The target was adenosylcobinamide kinase from the Bacteroidota/Chlorobiota group.

Target sequence: MPPRQAYLHLVTGGARSGKSRYAQQLAREWSPTPVYVATARVWDDEFAERVSHHKQDRGPEWTVFEELRQVSQLPLSGQTVVIDCVTLWLTNFFGDTKSDVTESLRLFQKEVDELVKLPGRFIIVTNELGMGVHAETAIGRAFTDLQGWANQYVASQADAVTLMVSGLPLPVKIPAL

Starting binder sequence: QNFWEFLSGFSIADQIEFLKIIMDALREQIRRMKENGMDPDLIRRLEDGYDDMEDRLEELEIERARQQ

Backbone model:
């Protein structure tokens, strides 16, 4: 059985806290050819099951993937990767499971478990939805709970956790010696 | 199940709140991708999706107002 091989860094915070910018900056410090994974839903129905791979040679050094669900199946081994973000990633599972929080969390955890088996440096961007405006609806609360539990799982697997506060990184978990 | 079909199964208030969560996260992602000059074709497709959500949000807000 392959051991855990990933270096995992969770970057979290509130809206407009600088999470994604910090994650991308960190990735550029680690690799001249970092990978960016966008977990956002694309509205082309057939495209939702495809992996897109684009490289821009004239400016940014990024290899960019669009992947809604199966991030762990992308060719990420040995790479420095930004996964942006857990919130959008969870919306895909939440839709798939017809708003079943427990099953959505299980599917997400499975992806994280597979991801950490890959050698590489993975920076995962997430949100602290529960620290923001209180959800007013049952579905909003359910998804906010899902987000919180998903964040806890990633943090438990992470070597480092950074909380972004007004554009400033605060280490919450540092790698073990 | 496509996203719009999934969404329509909830109350108008639920739909509005969930759309706002997605749209906020997506707007931040699009902004950052633009600032770093990433994949313009992907950015355009994401912007189209955002515009569709914005149109739907506007429709839902109008419907909520009518129920008030």
């Amino acid at each position: 059985m392959p051991p855990r091989q990933a270096y995992l860094h969770l970057v979290t915070g509130g809206a407009r806290s600088g999470k994604s910018r910090y994650a991308q900056q960190l990735a550029r410090e680690w690799s001249p050819t970092p990978v960016y994974v966008a977990t956002a839903r694309v509205w082309d129905d057939e495209f939702a099951e495809r992996v897109s791979h684009h490289k821009q040679d004239r400016g940014p050094e990024w290899t960019v993937f669009e992947e809604l669900r199966q991030v762990s199946q992308l060719p990420l081994s040995g790479q420095t990767v930004v996964i942006d973000c857990v919130t959008l990633w969870l919306t895909n599972f939440f839709g798939d499971t017809k708003s079943d929080v427990t099953e959505s969390l299980r599917l997400f955890q499975k992806e994280v478990d597979e991801l950490v088996k890959l050698p590489g440096r993975f920076i995962i961007v997430t949100n602290e939805l529960g620290m923001g405006v209180h959800a007013e609806t049952a579905i909003g609360r359910a998804f906010t709970d899902l987000q919180g539990w998903a964040n806890q799982y990633v943090a438990s697997q992470a070597d480092a956790v950074t909380l972004m506060v007004s554009g400033l990184p605060l280490p919450v978990k540092i790698p073990a010696l | 199940q496509n996203f719009w079909e999934f969404l329509s199964g909830f109350s108008i208030a639920d739909q509005i709140e969930f759309l706002k969560i997605i749209m906020d996260a997506l707007r931040e992602q699009i902004r950052r991708m633009k600032e770093n000059g990433m994949d313009p074709d992907l950015i355009r497709r994401l912007e189209d999706g955002y515009d569709d959500m914005e149109d739907r949000l506007e429709e839902l807000e109008i419907e909520r107002a009518r129920q008030q």

All structures and changes in binding described here were computed, not measured.

## Step 1: Phe6 and Glu28

With methionine in place of Phe6 and valine in place of Glu28, the binder ranked far worse than the starting design. In the binder's first helix, Phe6 had rested against the target's Phe94, Gly95, Lys98 and Ser99, of which methionine reached only Gly95. In the second helix, valine gave up the salt bridge from Glu28 to the target's Arg16 and found no lasting contact. Either loss could have mattered, and both substitutions were dropped.

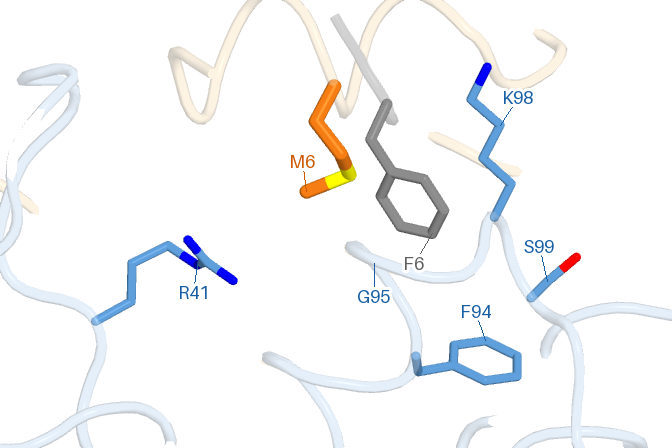
Methionine (orange) in place of Phe6 (gray), with the target's Arg41, Phe94, Gly95, Lys98 and Ser99 in blue. Throughout, dashed lines are the polar contacts of just the one model drawn; the text counts only contacts that most of the models share.

## Step 2: Asp39

Alanine in place of Asp39 was predicted to strengthen binding. The aspartate, in the loop between the binder's second and third helices, had hydrogen-bonded to the target's His54. Alanine instead lay against the target's Asp57 and Val64, and its backbone formed a hydrogen bond to Asp57. Removing a negative charge near that acidic residue may have let the loop settle there. This variant became the working design.

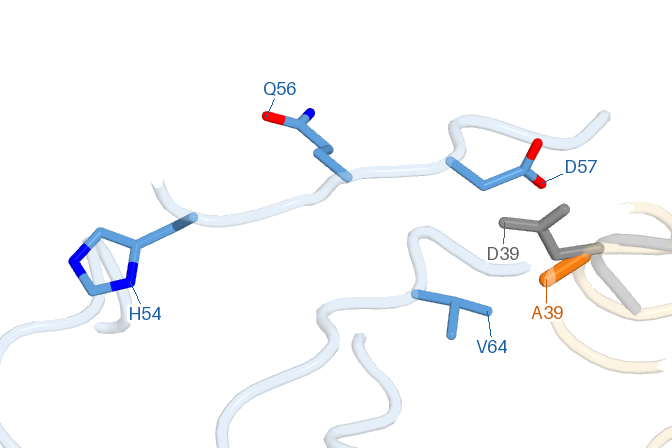
Alanine in place of Asp39, near the target's His54, Asp57 and Val64.

## Step 3: Phe3 and Phe6

A variant with asparagine in place of Phe3 and serine in place of Phe6 underperformed the working design in silico. Phe3 had leaned on the target's Trp43, whereas asparagine touched its Arg41, and serine kept only Gly95 from the patch Phe6 had covered. The binder's Gln1 and Asn2 picked up contacts with Arg41 and Trp43, but its Asp24 lost a salt bridge to the target's Arg16. Small polar side chains probably could not replace the broad surfaces of the rings, and neither was kept.

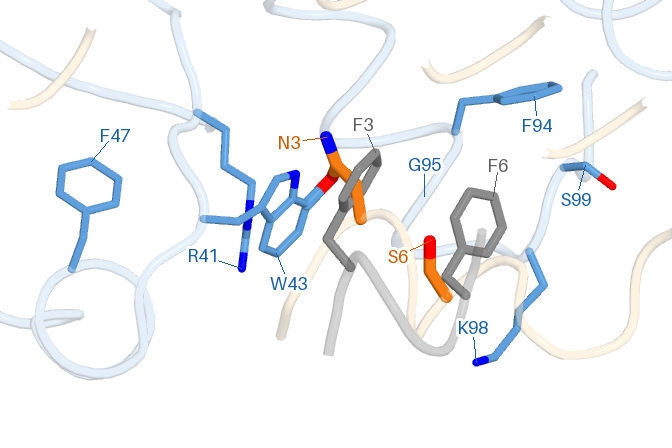
Asparagine in place of Phe3 and serine in place of Phe6, with the target's Arg41, Trp43, Phe94, Gly95, Lys98 and Ser99.

## Step 4: Phe10

Predicted affinity was about the same with isoleucine in place of Phe10. This residue, in the loop after the binder's first helix, had touched the target's Ser99 and Ile139. Isoleucine retained only Ile139, which suggested that a hydrophobic contact there was enough without a ring. The working design kept Phe10.

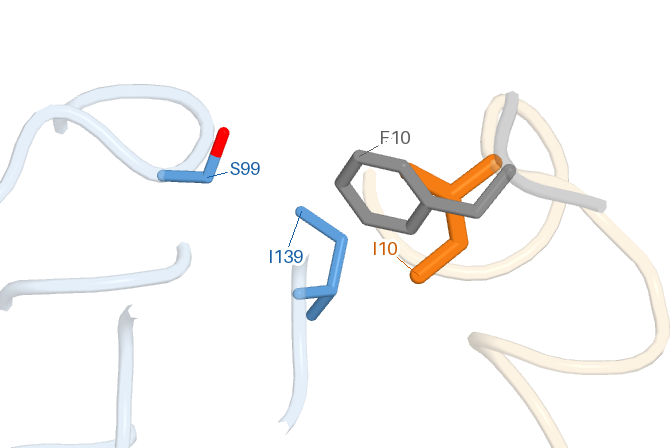
Isoleucine in place of Phe10, beside the target's Ser99 and Ile139.

## Step 5: Gln29 and Asn36

Methionine in place of Gln29, together with tryptophan in place of Asn36, gave a better predicted binder. Both positions were in the binder's second helix. Gln29 had hydrogen-bonded to the backbone of the target's Asp84, while methionine nestled among its Ala38, Ala40, Asp84 and Leu88. Asn36 had hydrogen-bonded to the target's Gln24 and Arg28. Tryptophan bonded to Ser20 instead and also reached across the target's Ala23, Gln24, Tyr36, Trp62 and Val82.

Burying more nonpolar surface likely outweighed the lost polar contacts, which included the binder's Asp24 salt bridge and the Ala39 backbone bond. The credit could not be divided between the substitutions, and both entered the working design.

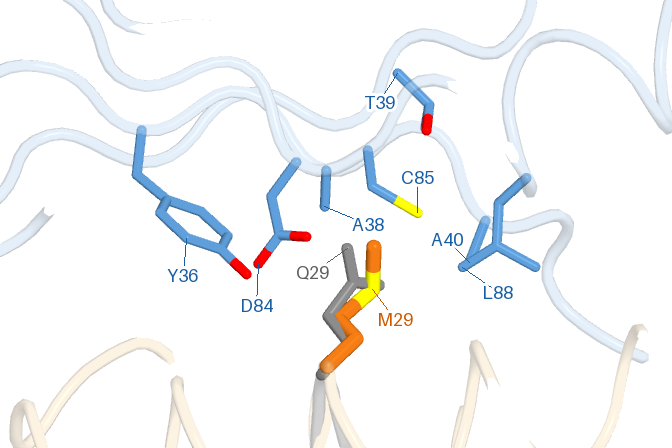
Methionine in place of Gln29, among the target's Ala38, Ala40, Asp84 and Leu88.

## Step 6: Leu26 and Arg31

Phenylalanine in place of Leu26 and histidine in place of Arg31 left the ranking essentially unchanged. In the binder's second helix, Leu26 had only grazed the target's Ala40, Trp43 and Leu88, and the larger ring made firm contact with them. Histidine lost the faint contact of Arg31 with the target's Ser20, and the binder's Glu28 switched its salt bridge from the target's Arg16 to Lys19. The contacts did not explain why the fuller fit brought no gain. Neither substitution was carried forward.

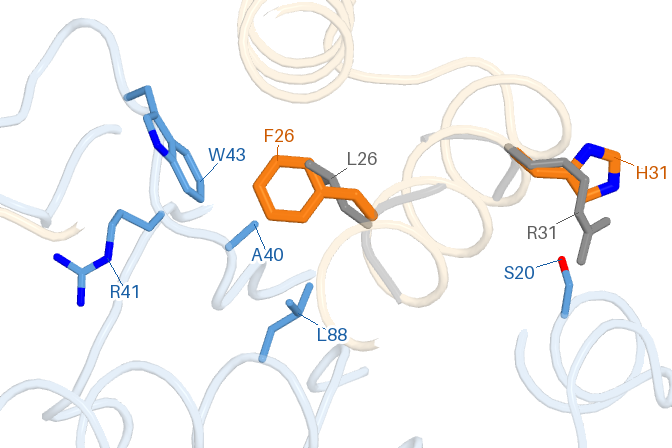
Phenylalanine in place of Leu26 and histidine in place of Arg31, with the target's Ser20, Ala40, Trp43 and Leu88.

## Step 7: Phe6 and Met29

Predicted affinity was much lower with lysine in place of Phe6 and phenylalanine in place of Met29. Lysine left the patch around the target's Phe94, forming a salt bridge with its Asp96 but also approaching the like charge of its Arg69. Phenylalanine kept the methionine's partners and added the target's Tyr36. The binder shifted as a whole, and its Asp14 lost hydrogen bonds to the target's Thr137 and the Ile139 backbone. The missing ring at position 6 or the added bulk at 29 might have caused the move, and both changes were discarded.

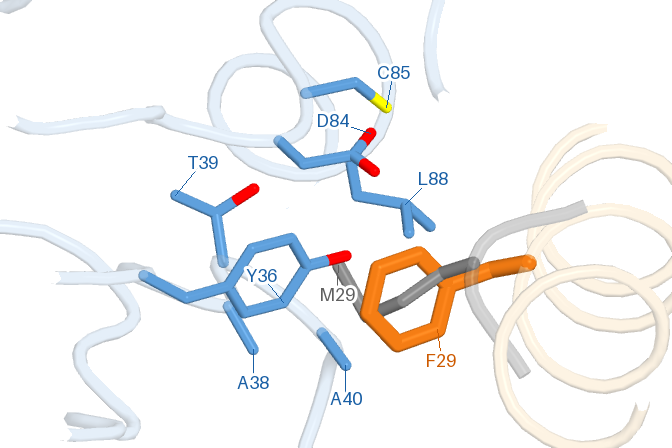
Phenylalanine in place of Met29, with the target's Tyr36, Ala38, Ala40, Asp84 and Leu88.

## Step 8: Met33

Leucine in place of Met33 made no appreciable difference to predicted binding. Both side chains lay against the target's Tyr36 from the binder's second helix, as might be expected of nonpolar residues of similar size. The binder's Glu28 again traded the target's Arg16 for Lys19, with no evident cost. Met33 stayed.

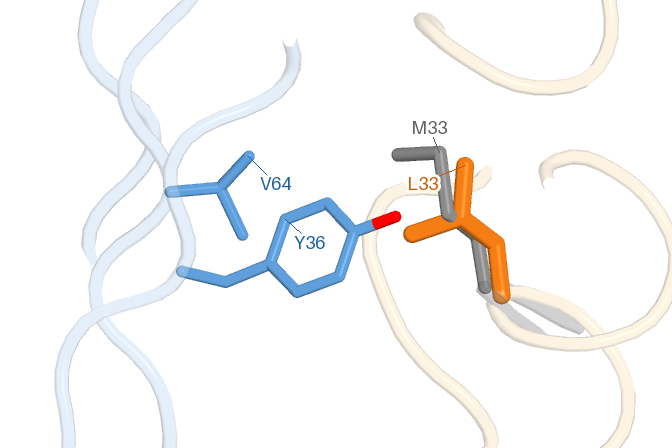
Leucine in place of Met33, near the target's Tyr36 and Val64.

## Step 9: Phe18

Glutamate in place of Phe18 made a poorer predicted binder. From the binder's second helix, the ring had sat among the target's Thr91, Phe94, Ile139 and Phe143, while glutamate touched only Phe94. This largely hydrophobic site offered a carboxylate no charged partner, so the substitution probably sacrificed burial for nothing in return. The working design retained Phe18.

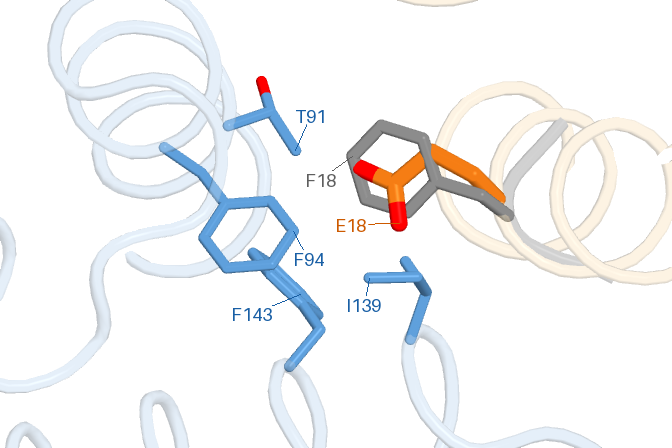
Glutamate in place of Phe18, with the target's Thr91, Phe94, Ile139 and Phe143.

## Step 10: Phe18 and Ala39

With tyrosine in place of Phe18 and arginine in place of Ala39, the binder performed on a par with the working design in silico. Tyrosine lost the target's Thr91 but held Phe94, Ile139 and Phe143, apparently preserving most of what the ring contributed. Arginine exchanged the alanine's contact with the target's Val64 for a salt bridge to Asp57. That fitted the idea that this loop position tolerated a neutral or positive residue better than an acidic one, though the new bridge came with no net gain. Neither change was adopted.

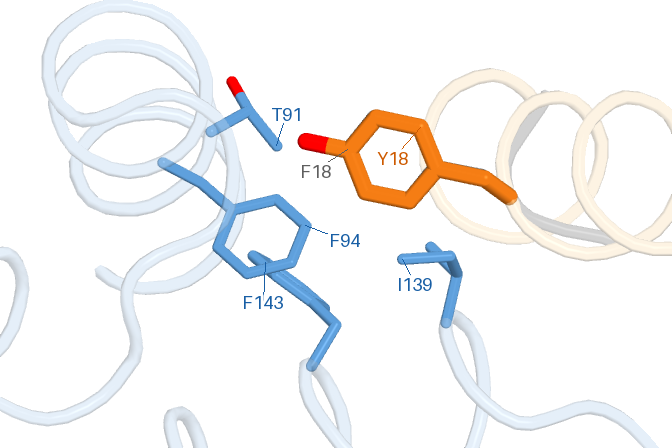
Tyrosine in place of Phe18, with the target's Thr91, Phe94, Ile139 and Phe143.

## Step 11: Met38

The design ranked about the same with leucine in place of Met38. From the loop after the binder's second helix, leucine met the same target residues as methionine: Tyr36, Trp62 and Val64. Either nonpolar chain seemed able to cover this hydrophobic surface, and Met38 remained.

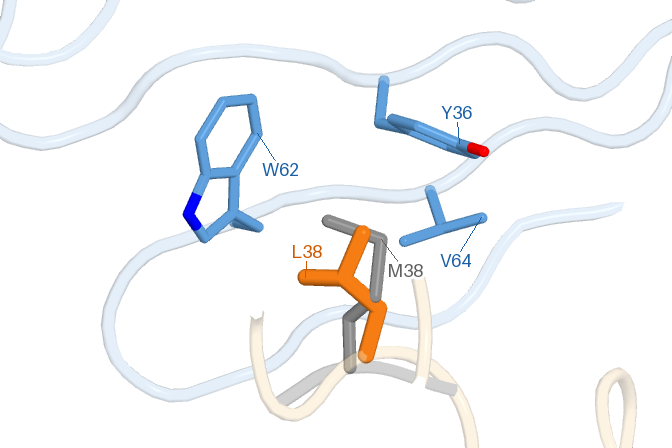
Leucine in place of Met38, against the target's Tyr36, Trp62 and Val64.

## Step 12: Glu28 and Asp52

Aspartate in place of Glu28 and asparagine in place of Asp52 were together predicted to leave binding much as it was. Although shorter, aspartate still formed the salt bridge with the target's Arg16, suggesting that charge counted for more than length. Position 52, in the binder's third helix, only brushed the target's Trp43 before and after. The working design was left as it stood.

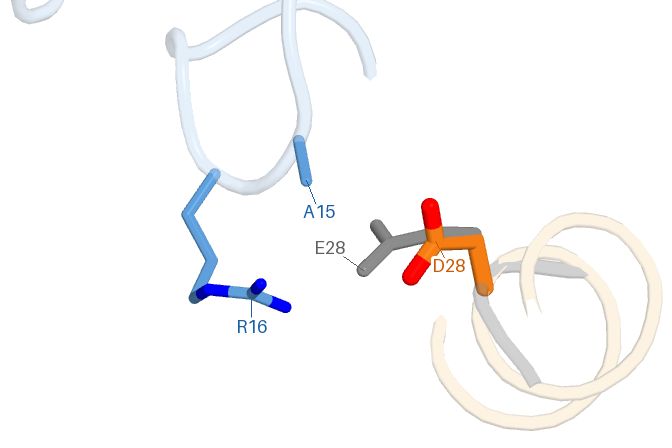
Aspartate in place of Glu28, beside the target's Ala15 and Arg16.

## Step 13: Ile22 and Met38

Combining valine in place of Ile22 with leucine in place of Met38 had little effect on predicted affinity. Ile22, in the binder's second helix, had contacted the target's Trp43 and Thr91, whereas the smaller valine only skimmed Leu88 and Thr91. Leucine again preserved the contacts of Met38. As it had been neutral on its own, the looser fit at position 22 appeared to cost little. Neither substitution was retained.

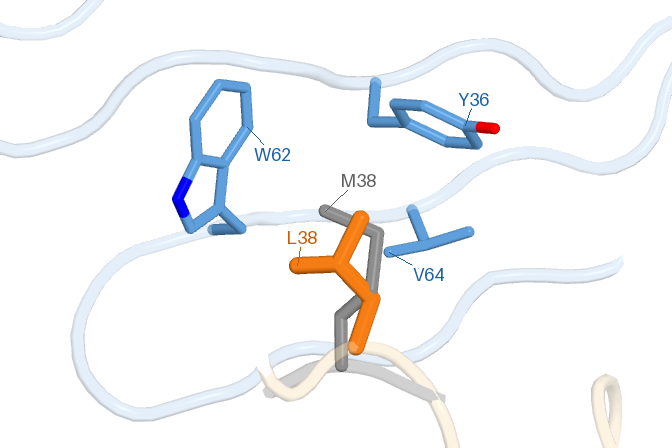
Leucine in place of Met38, with the target's Tyr36, Trp62 and Val64.

## Step 14: Met38

Glutamine in place of Met38 was predicted to weaken binding. It hydrogen-bonded to the backbone of the target's Trp62 and touched Pro60 and Trp62, but let go of Tyr36 and Val64. Nearby, the binder's Trp36 lost its hydrogen bond to the target's Ser20. Since leucine had been tolerated, the likely problem was a polar amide on a surface that favored nonpolar cover. The working design kept methionine.

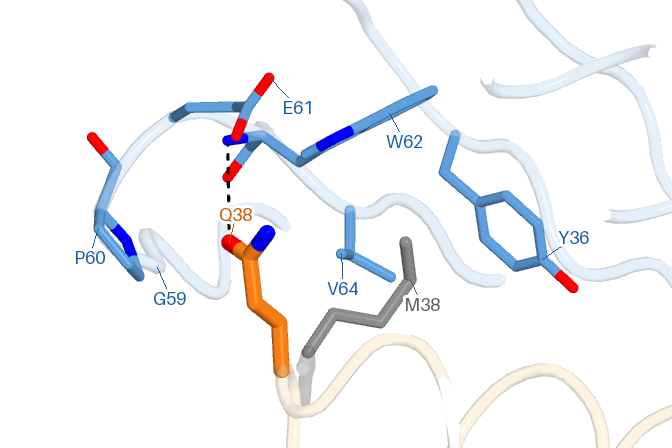
Glutamine in place of Met38, with the target's Tyr36, Pro60, Trp62 and Val64.

## Step 15: Phe18 and Glu28

A binder carrying asparagine in place of Phe18 and glutamine in place of Glu28 underperformed by a wide margin in silico. Asparagine all but vacated the ring's hydrophobic site, keeping just a slight contact with the target's Ile139. Glutamine replaced the salt bridge to the target's Arg16 with hydrogen bonds to its Lys19 and Asn127 and a contact with Ala15. Step 9 made the missing ring a plausible cause, and losing the charge may have added to the decline. Both substitutions were set aside.

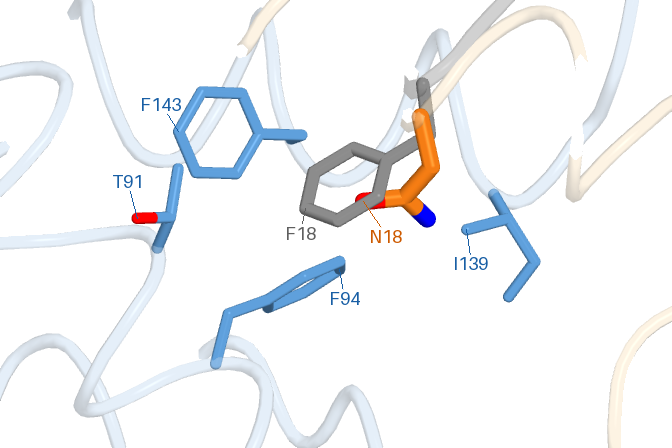
Asparagine in place of Phe18, with the target's Thr91, Phe94, Ile139 and Phe143.

## Step 16: Phe6 and Trp36

Methionine in place of Phe6, paired with asparagine in place of Trp36, ranked worse than the working design. Methionine once more reached only the target's Gly95. Asparagine, the binder's original residue at position 36, restored the hydrogen bonds to the target's Gln24 and Arg28 but gave up the indole's wide contact, including Tyr36, Trp62 and Val82. Each substitution removed an aromatic contact, so neither could be singled out, and neither was kept.

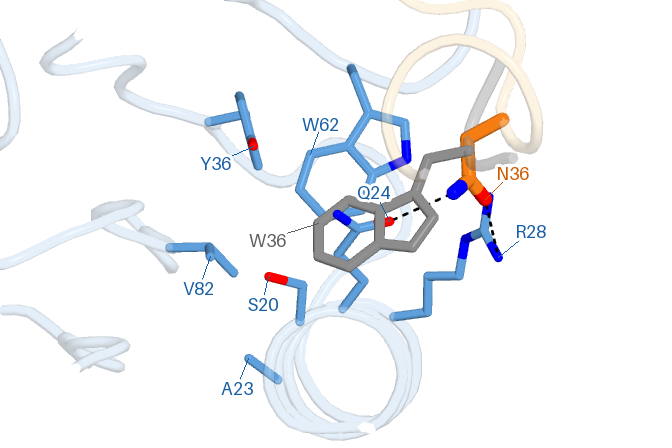
Asparagine in place of Trp36, with the target's Ser20, Gln24, Arg28, Tyr36, Trp62 and Val82.

## Step 17: Phe10 and Met33

Tyrosine in place of Phe10 and glutamine in place of Met33 yielded an about equally good predicted binder. Tyrosine kept the ring's contacts and added hydrogen bonds to the target's Ser99 and the backbone of its Lys98. Glutamine stayed against the target's Tyr36 and hydrogen-bonded to it, while the binder's Met38 and Ala39 lost touch with the target's Val64. The new bonds may simply have replaced bonds to water. The working design did not change.

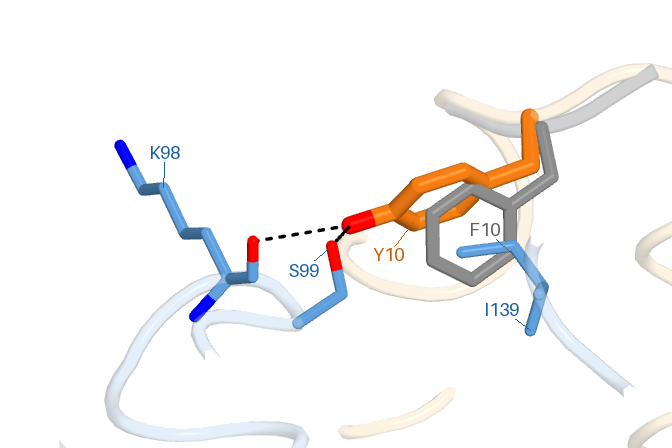
Tyrosine in place of Phe10, near the target's Lys98, Ser99 and Ile139.

## The final design

The best design overall came from step 5, with methionine in place of Gln29, tryptophan in place of Asn36 and alanine in place of Asp39. It ranked far better than the starting binder.

Final binder sequence: QNFWEFLSGFSIADQIEFLKIIMDALREMIRRMKEWGMAPDLIRRLEDGYDDMEDRLEELEIERARQQ

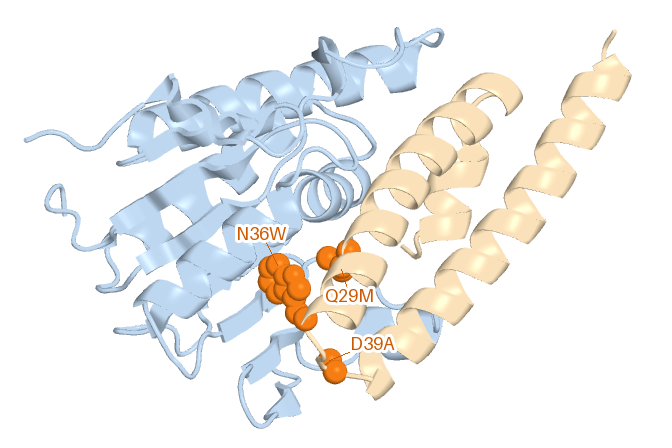
The whole final complex, with the target in pale blue, the binder in pale orange and the side chains that differ from the start as orange spheres.

## What the target favored

The predictions favored hydrophobic cover in two regions of the target. Around its Phe94, Ile139 and Phe143, the binder did best with an aromatic ring at position 18. Phe6 also appeared important, since every variant lacking it ranked worse, although it was never changed alone. Across the target's Ala38, Leu88, Tyr36, Trp62 and Val64, the predictions favored the binder's Met29 and Trp36 as a pair, with methionine or leucine at 38.

Among polar contacts, they favored an acidic residue at binder position 28, paired with the target's Arg16 or Lys19, though this too was seen only in combined changes. The binder's Asp14 and Glu17 hydrogen-bonded around the target's Thr137 in both the starting and final designs but were never varied. At binder position 39, near the target's Asp57, alanine was preferred to aspartate, and arginine was tolerated. Positions 10, 22, 26 and 33 accepted the alternatives tried.

The predictions argued against small polar or charged residues at binder positions 6 and 18, a polar amide at 38 and a negative charge at 39. New hydrogen bonds or salt bridges did not make up for lost hydrophobic contact.